# Editing a minibinder against a bacterial DUF3173 domain-containing protein

The target is a bacterial DUF3173 domain-containing protein.

Target sequence: MSKKTVNHKKLMELGFPEHTSRDIIRQAKAIAVQEFKETSVFSNNMIELSKSPFENARLDLAPTYIVEDLLGFRLLSE

Starting minibinder: DPELVRRIRRLIARLARLVPRARDPRLRALAEKYVREGRAAARDYVAGRATSLDVRVAMYLLRKSIRRIEAQ

Predicted starting complex, target first:
């Protein structure tokens, strides 16, 4: 069963260099934040009153489905 | 990677054709933004100024916008 989120260390286990792994997570988090904001635009919700948890720069987690899309392959759980 | 360039160019063209079909002006504005950013990412990638990751980020956003217009 695949985990819902993934960190840069998982990507390093797959063979990516550290800086590439961190950049993939950073970009996937940015996409998640963008998707959160777009939900507000199209749903007329007051989403501006809350923040996506992925806006936290210290958080080393991104949604697995976004990372998989960027990579072009599935991240399988152990 | 010439295949990556072909893929983003196809997505750019498809979204550009769909922009006039977006009924919601907010959706149309986002689609126009992603077309511009996709073209910039493809151009920068070919010139060696951007990475394959930059292109894949742009492709994600292009696909999402296409799906939104098609689903309206």
């Amino acid at each position: 069963m695949s985990k819902k989120t993934v960190n840069h260390k998982k990507l390093m286990e797959l063979g990516f260099p550290e800086h590439t792994s961190r950049d993939i997570i950073r970009q996937a988090k940015a996409i998640a934040v963008q998707e959160f904001k777009e939900t507000s635009v199209f749903s007329n919700n007051m989403i501006e009153l809350s923040k996506s948890p992925f806006e936290n720069a210290r958080l080393d987690l991104a949604p697995t489905y976004i990372v998989e899309d960027l990579l072009g392959f599935r991240l399988l759980s152990e | 990677d010439p295949e990556l360039v072909r893929r983003i160019r196809r997505l750019i063209a498809r979204l550009a054709r769909l922009v006039p079909r977006a009924r919601d002006p907010r959706l149309r504005a986002l689609a126009e933004k992603y077309v511009r950013e996709g073209r910039a990412a493809a151009r920068d990638y070919v010139a060696g100024r951007a990475t394959s990751l930059d292109v894949r980020v742009a492709m994600y956003l292009l696909r999402k916008s296409i799906r939104r217009i098609e689903a309206q």

Every structure and every effect on binding described here is a computational prediction rather than a measurement.

Mutant 1. The starting design, our first incumbent, receives p.Tyr34Phe + p.Leu53Phe. Binder Tyr34, in helix 2, hydrogen-bonds to target Gln34 and Glu38, while Leu53, in helix 3, rests against target Asp23, Ile24, Gln27 and Leu70. The pair is predicted to weaken binding. The binder docks differently: its Phe34, lacking the hydroxyl, has no lasting partner, and its Phe53 meets target Pro53, Leu59 and Leu61. Either edit could be responsible, and neither is kept.

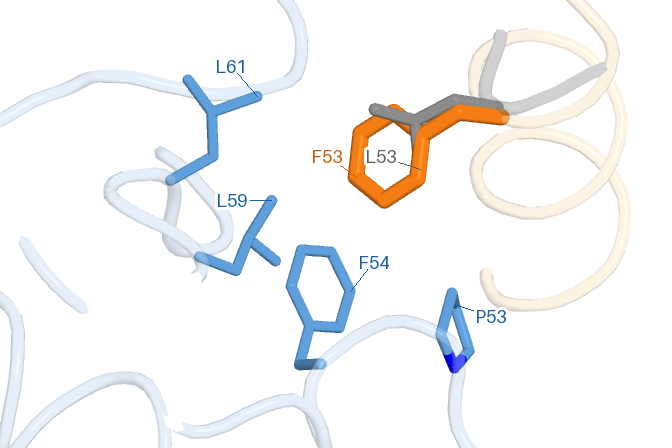
The p.Leu53Phe edit, with the old binder superimposed on the new pose, shows the old side chain in gray, the new in orange, and target Pro53, Phe54, Leu59 and Leu61 in blue. These views use one predicted model apiece and draw its polar contacts as dashes; the discussion ignores those that don't recur across predictions.

Mutant 2. Next comes p.Arg26Tyr + p.Leu53Tyr, replacing the same leucine and a helix 2 arginine that lies against target Val41 and hydrogen-bonds to its backbone and to target Asn44. The calculation strongly disfavors the combination. No reliable docking emerges, so the effects of the two rings cannot be traced.

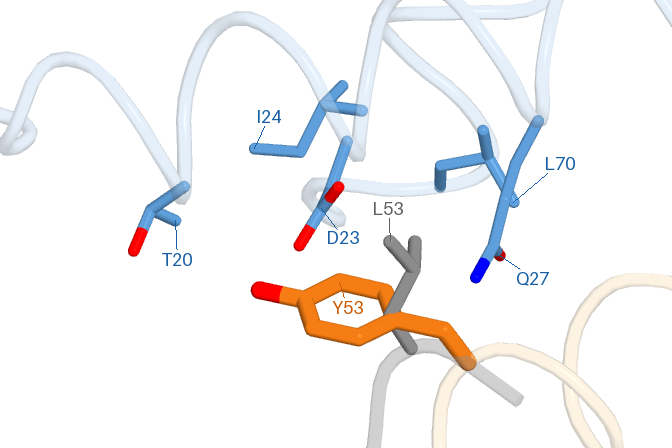
The p.Leu53Tyr edit is shown with target Thr20, Asp23, Ile24, Gln27 and Leu70.

Mutant 3. In p.Arg26Ala + p.Arg56Phe, Arg26 is replaced along with Arg56, a helix 3 residue that leans on target Leu70. The modelled interaction gets much weaker. The binder cannot be placed with confidence. Removing two positive charges may matter against an acidic surface, but the edits' contributions cannot be separated here.

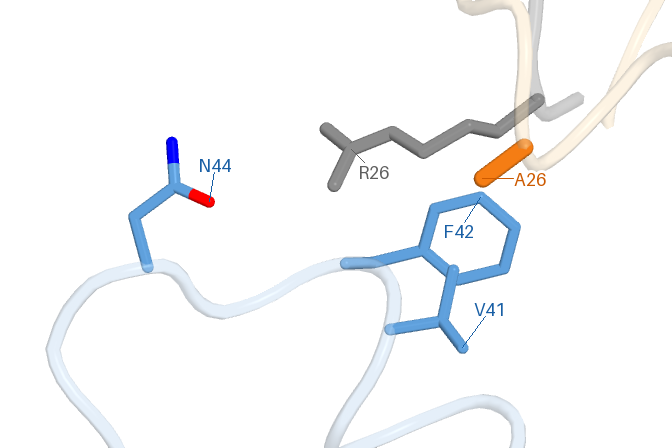
The p.Arg26Ala edit is shown with target Val41, Phe42 and Asn44.

Mutant 4. The edits are p.Asp44Asn + p.Arg63Lys. Binder Asp44, in helix 2, has no persistent target contact, while Arg63, in helix 3, forms a salt bridge with target Asp69. Together they are expected to enhance affinity, and this mutant becomes the incumbent. Lys63 preserves the bridge, and binder Asn44 remains unengaged. Shedding a negative charge might help, though neither edit can be credited alone.

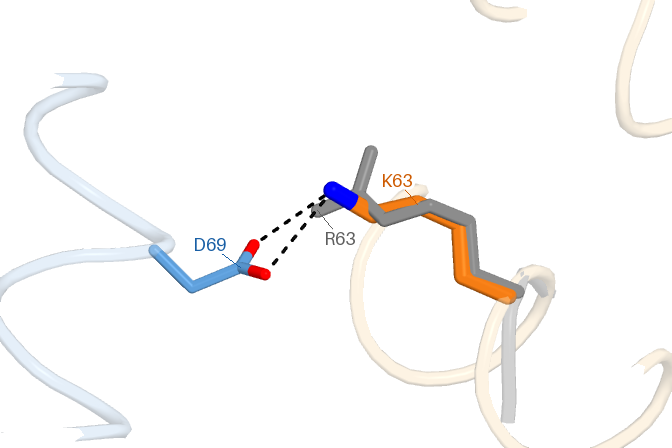
The p.Arg63Lys edit appears beside target Asp69.

Mutant 5. The edit p.Arg10Ala shortens a helix 1 side chain that lies away from the target. Predicted binding is essentially unchanged, so the incumbent stays. Alanine makes no contact either, suggesting that this position contributes little to recognition.

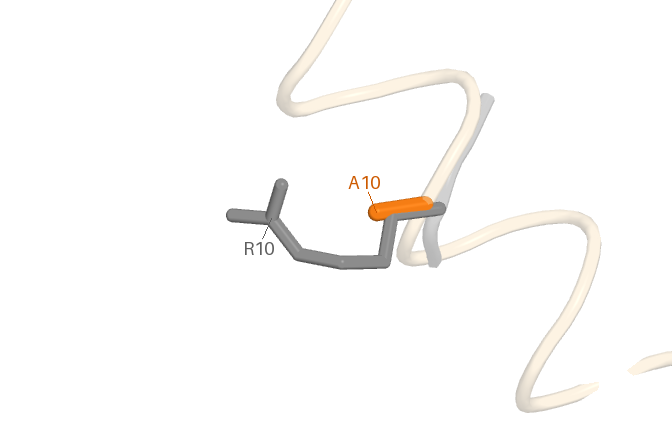
The p.Arg10Ala edit has no target residue near enough to draw.

Mutant 6. With p.Ala31Ser, a hydroxyl is added at a helix 2 position that has no target partner. The calculation is indifferent, and alanine is retained. Serine also stays out of contact, which probably explains the tolerance.

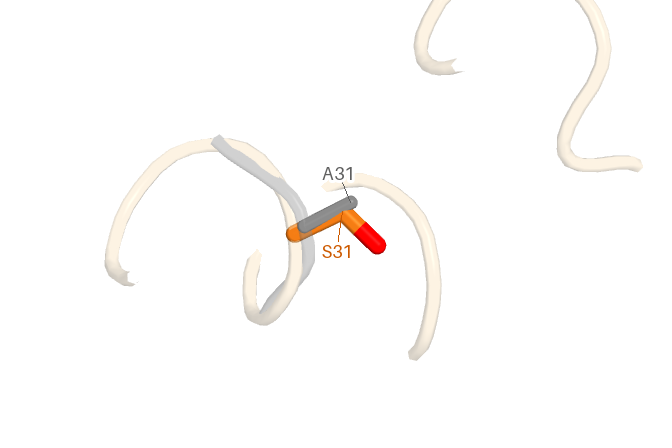
The p.Ala31Ser edit is shown with no target residue in range.

Mutant 7. The edit p.Glu37Lys reverses the charge of another helix 2 residue without a stable target contact. It is predicted to improve binding and joins the incumbent. Lys37 finds no partner, and binder Asp24 loses its contact with target Phe42, so direct contacts do not explain the gain. Longer-range attraction to the target's acidic residues is one possibility.

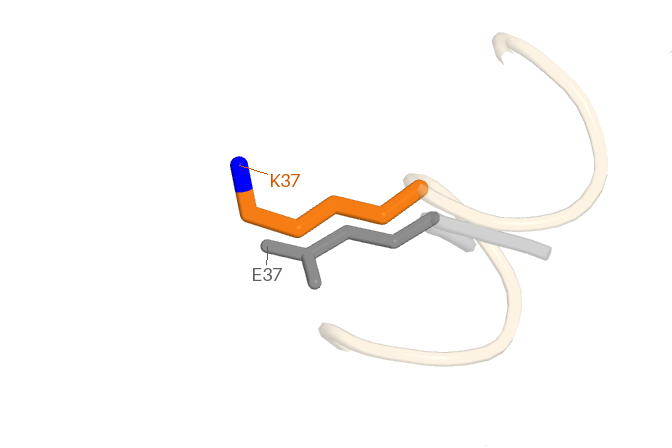
The p.Glu37Lys edit appears without any nearby target residue.

Mutant 8. In helix 3, p.Asp54Glu lengthens an acidic side chain that only grazes target Gln27. The edit is expected to reduce affinity and is dropped. Glu54 holds no consistent contact, and so small a difference at the interface leaves the cause unclear.

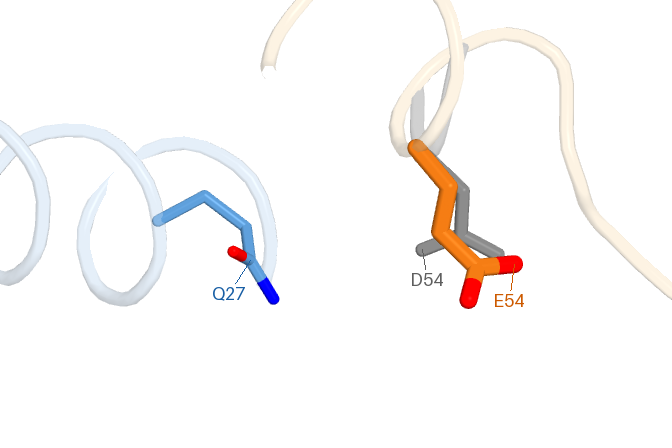
The p.Asp54Glu edit is shown with target Gln27.

Mutant 9. The edit p.Arg56Met puts an uncharged chain in place of the arginine resting on target Leu70. It is predicted to impair binding severely. Met56 only brushes target Leu70 and Leu71, binder Leu53 loses target Leu70, and Lys63 loses its bridge to target Asp69. A bridge gained between binder Lys64 and target Glu38 does not compensate. Arg56, which stays, probably helps seat helix 3 as a whole.

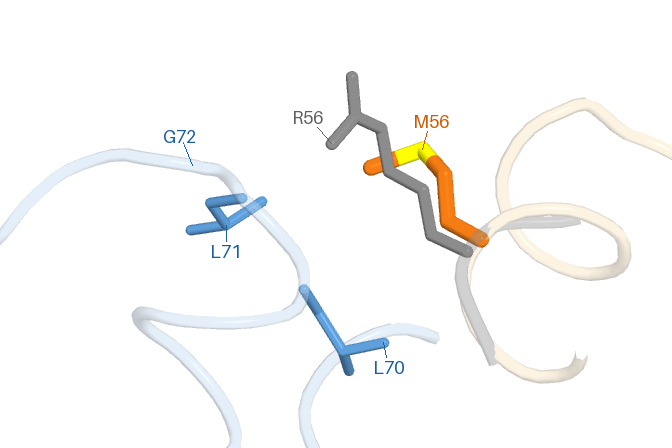
The p.Arg56Met edit is shown with target Leu70, Leu71 and Gly72.

Mutant 10. Here p.Arg26Met replaces an arginine that, in the incumbent, touches target Val41 and Phe42 and hydrogen-bonds to the Val41 backbone. The modelled interaction gets weaker, so arginine remains. Methionine touches both residues but cannot donate that hydrogen bond. Losing it with no new polar contact in exchange is the likely cost.

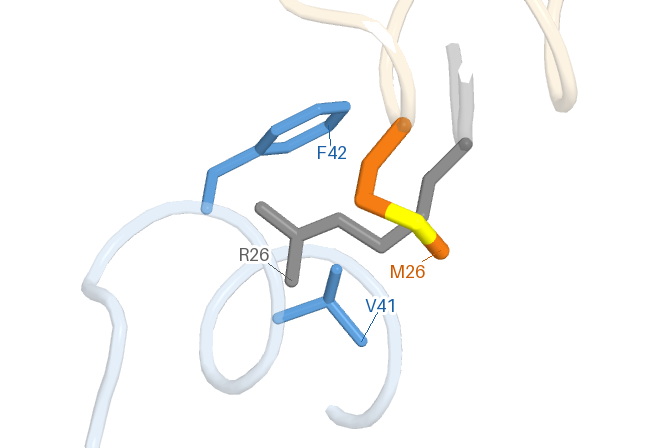
The p.Arg26Met edit appears beside target Val41 and Phe42.

Mutant 11. Now p.Leu53Phe is tried alone, at the leucine nestled among target Asp23, Ile24, Gln27 and Leu70. A large reduction in affinity is expected, and the edit is discarded. No dependable binding arrangement is found. As every mutant with an aromatic ring here has fared worse, the site probably suits leucine's smaller, branched shape.

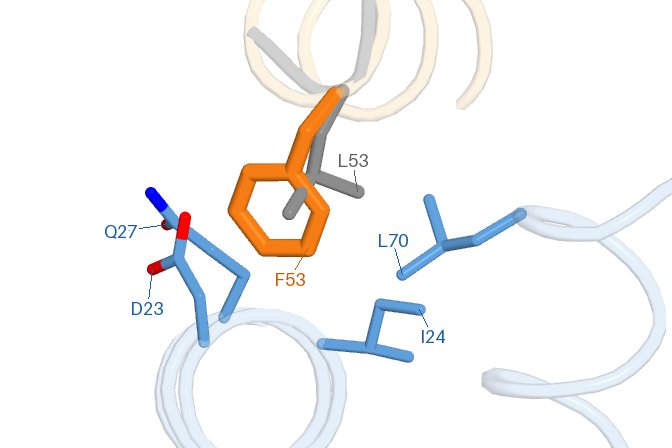
The p.Leu53Phe edit is overlaid on the incumbent's pose with target Asp23, Ile24, Gln27 and Leu70.

Mutant 12. The edit p.Tyr60Asn changes a helix 3 residue that lies across target Ile31, Glu35, Ile66 and Asp69 and hydrogen-bonds to Glu35. It is heavily disfavored by the calculation, and tyrosine stays. The binder's placement becomes uncertain. Asparagine is presumably too short and polar to cover the isoleucines while reaching the glutamate.

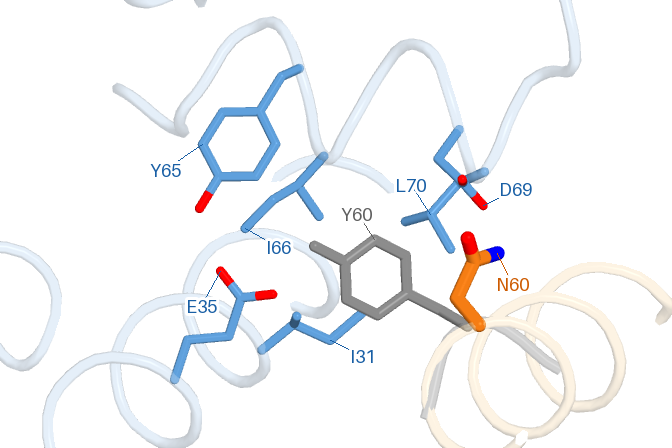
The p.Tyr60Asn edit is overlaid on the incumbent's pose with target Ile31, Glu35, Tyr65, Ile66, Asp69 and Leu70.

Mutant 13. One residue along, p.Leu61Trp enlarges a side chain that makes no sustained target contact. This is predicted to strengthen binding, giving a new incumbent. Trp61 reaches target Ile31, Gln34, Glu35 and Glu38. Its broad ring likely covers the isoleucine and the carbon portions of the polar side chains, surface that leucine leaves unused.

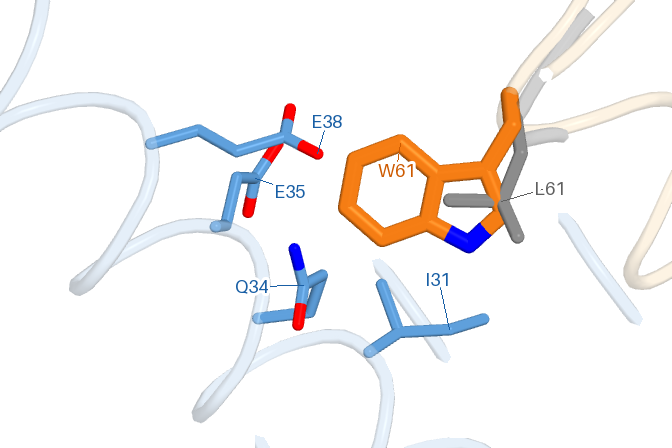
The p.Leu61Trp edit is shown with target Ile31, Gln34, Glu35 and Glu38.

Mutant 14. The pair p.Arg26Ala + p.Leu30Val trims helix 2, where Arg26 touches and hydrogen-bonds to target Val41, and Leu30 contacts target Glu38 and Phe42. Expected affinity hardly moves, and the incumbent stands. Both smaller residues touch Phe42, while target Glu38 loses binder Trp61 but gains a salt bridge with binder Lys33. That bridge may offset the missing hydrogen bond, so Arg26 appears replaceable in some settings.

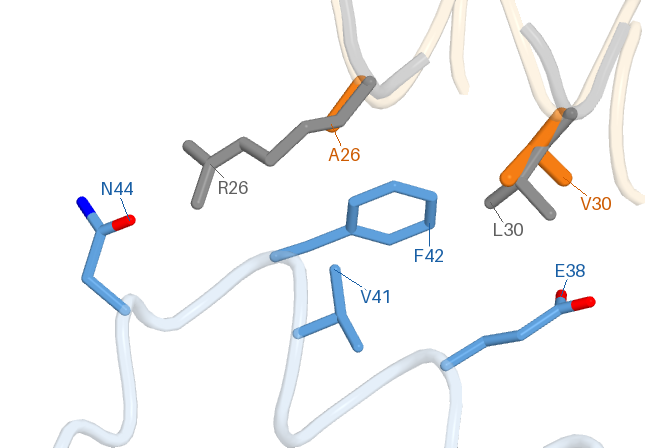
The p.Arg26Ala + p.Leu30Val edits are shown with target Glu38, Val41, Phe42 and Asn44.

Mutant 15. With p.Trp61Arg, a positive side chain replaces the ring covering target Ile31, Gln34, Glu35 and Glu38. The calculation disfavors it, so tryptophan is retained. Arg61 touches only Ile31 and Gln34, bridging to neither glutamate, and binder Tyr34 no longer presses against Glu38. Surface coverage seems to matter more than charge here.

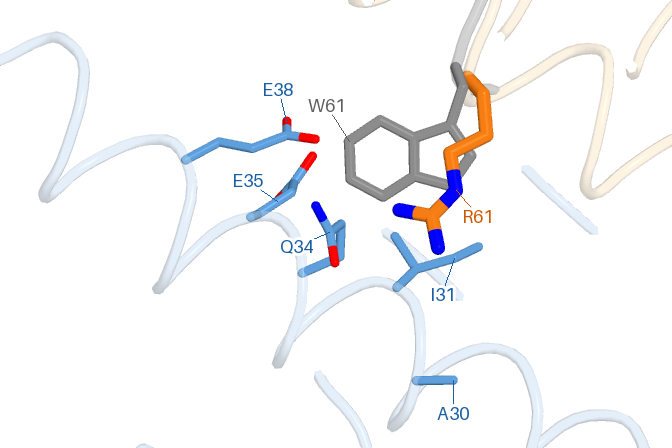
The p.Trp61Arg edit is shown with target Ala30, Ile31, Gln34, Glu35 and Glu38.

Mutant 16. The edit p.Leu27Met alters a helix 2 residue lying against target Phe42. The modelled interaction holds level, and the edit is not adopted. Met27 keeps the contact, as might be expected of a similarly sized nonpolar chain. Binder Arg56 gains a hydrogen bond to the target's Leu70 backbone, without evident benefit.

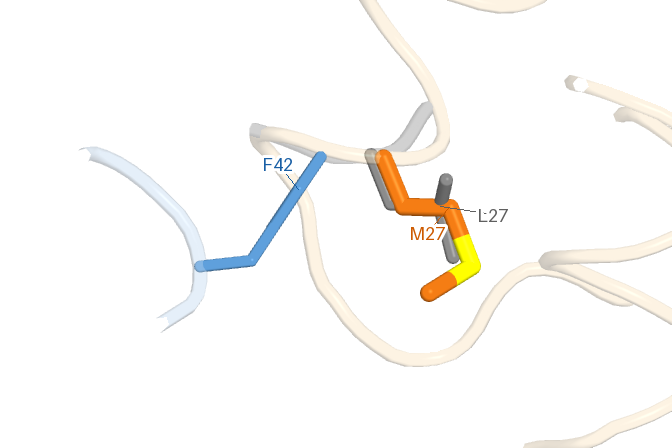
The p.Leu27Met edit appears beside target Phe42.

Mutant 17. The edit p.Leu27Gln offers target Phe42 a polar neighbor in place of the same leucine. Binding is predicted to stay about the same, and leucine remains. Gln27 also touches the ring, suggesting that this contact does not require a strongly hydrophobic residue.

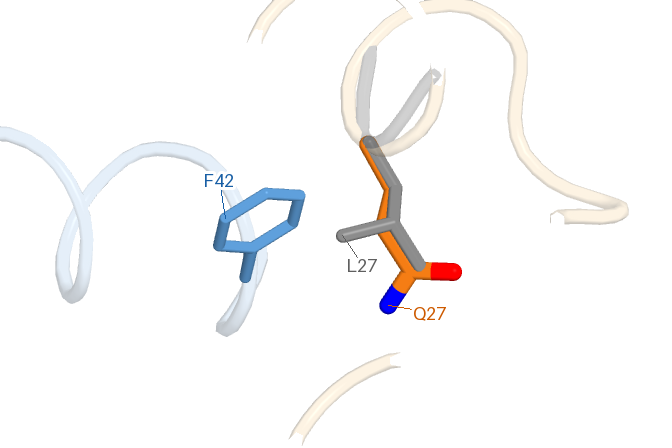
The p.Leu27Gln edit appears beside target Phe42.

The best design overall is mutant 13, carrying p.Glu37Lys + p.Asp44Asn + p.Leu61Trp + p.Arg63Lys. It is predicted to bind far more strongly than the starting design, with a confidently modelled interface.

Final minibinder: DPELVRRIRRLIARLARLVPRARDPRLRALAEKYVRKGRAAARNYVAGRATSLDVRVAMYWLKKSIRRIEAQ

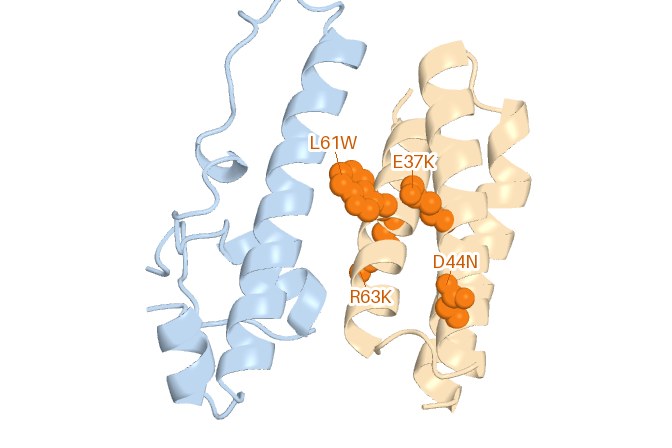
The final complex shows the target in pale blue and the binder in pale orange, with side chains that differ from the start as orange spheres.

The predictions favor an interface carried mainly by binder helix 3. It calls for leucine at 53 near target Ile24 and Leu70, arginine at 56 against Leu70, tyrosine at 60 across Ile31 and Ile66 with a hydrogen bond to Glu35, and tryptophan at 61 over Ile31, Gln34, Glu35 and Glu38. Binder Lys63, Lys64 and Arg68 pair with target Asp69, Glu35 and Glu38 respectively, although Lys64 and Arg68, like the contacting Val57, are untested. A more positive binder also seems favored, judging by the mutants involving positions 37 and 44.

Helix 2 covers target Glu38, Val41 and Phe42 and looks more forgiving: position 27 accepts leucine, methionine or glutamine, and 26 and 30 can shrink together. Keeping the hydrogen bonds of Arg26 and Tyr34 remains the cautious choice. The predictions argue against aromatic rings at binder position 53, methionine at 26 or 56, glutamate at 54, asparagine at 60 and arginine at 61.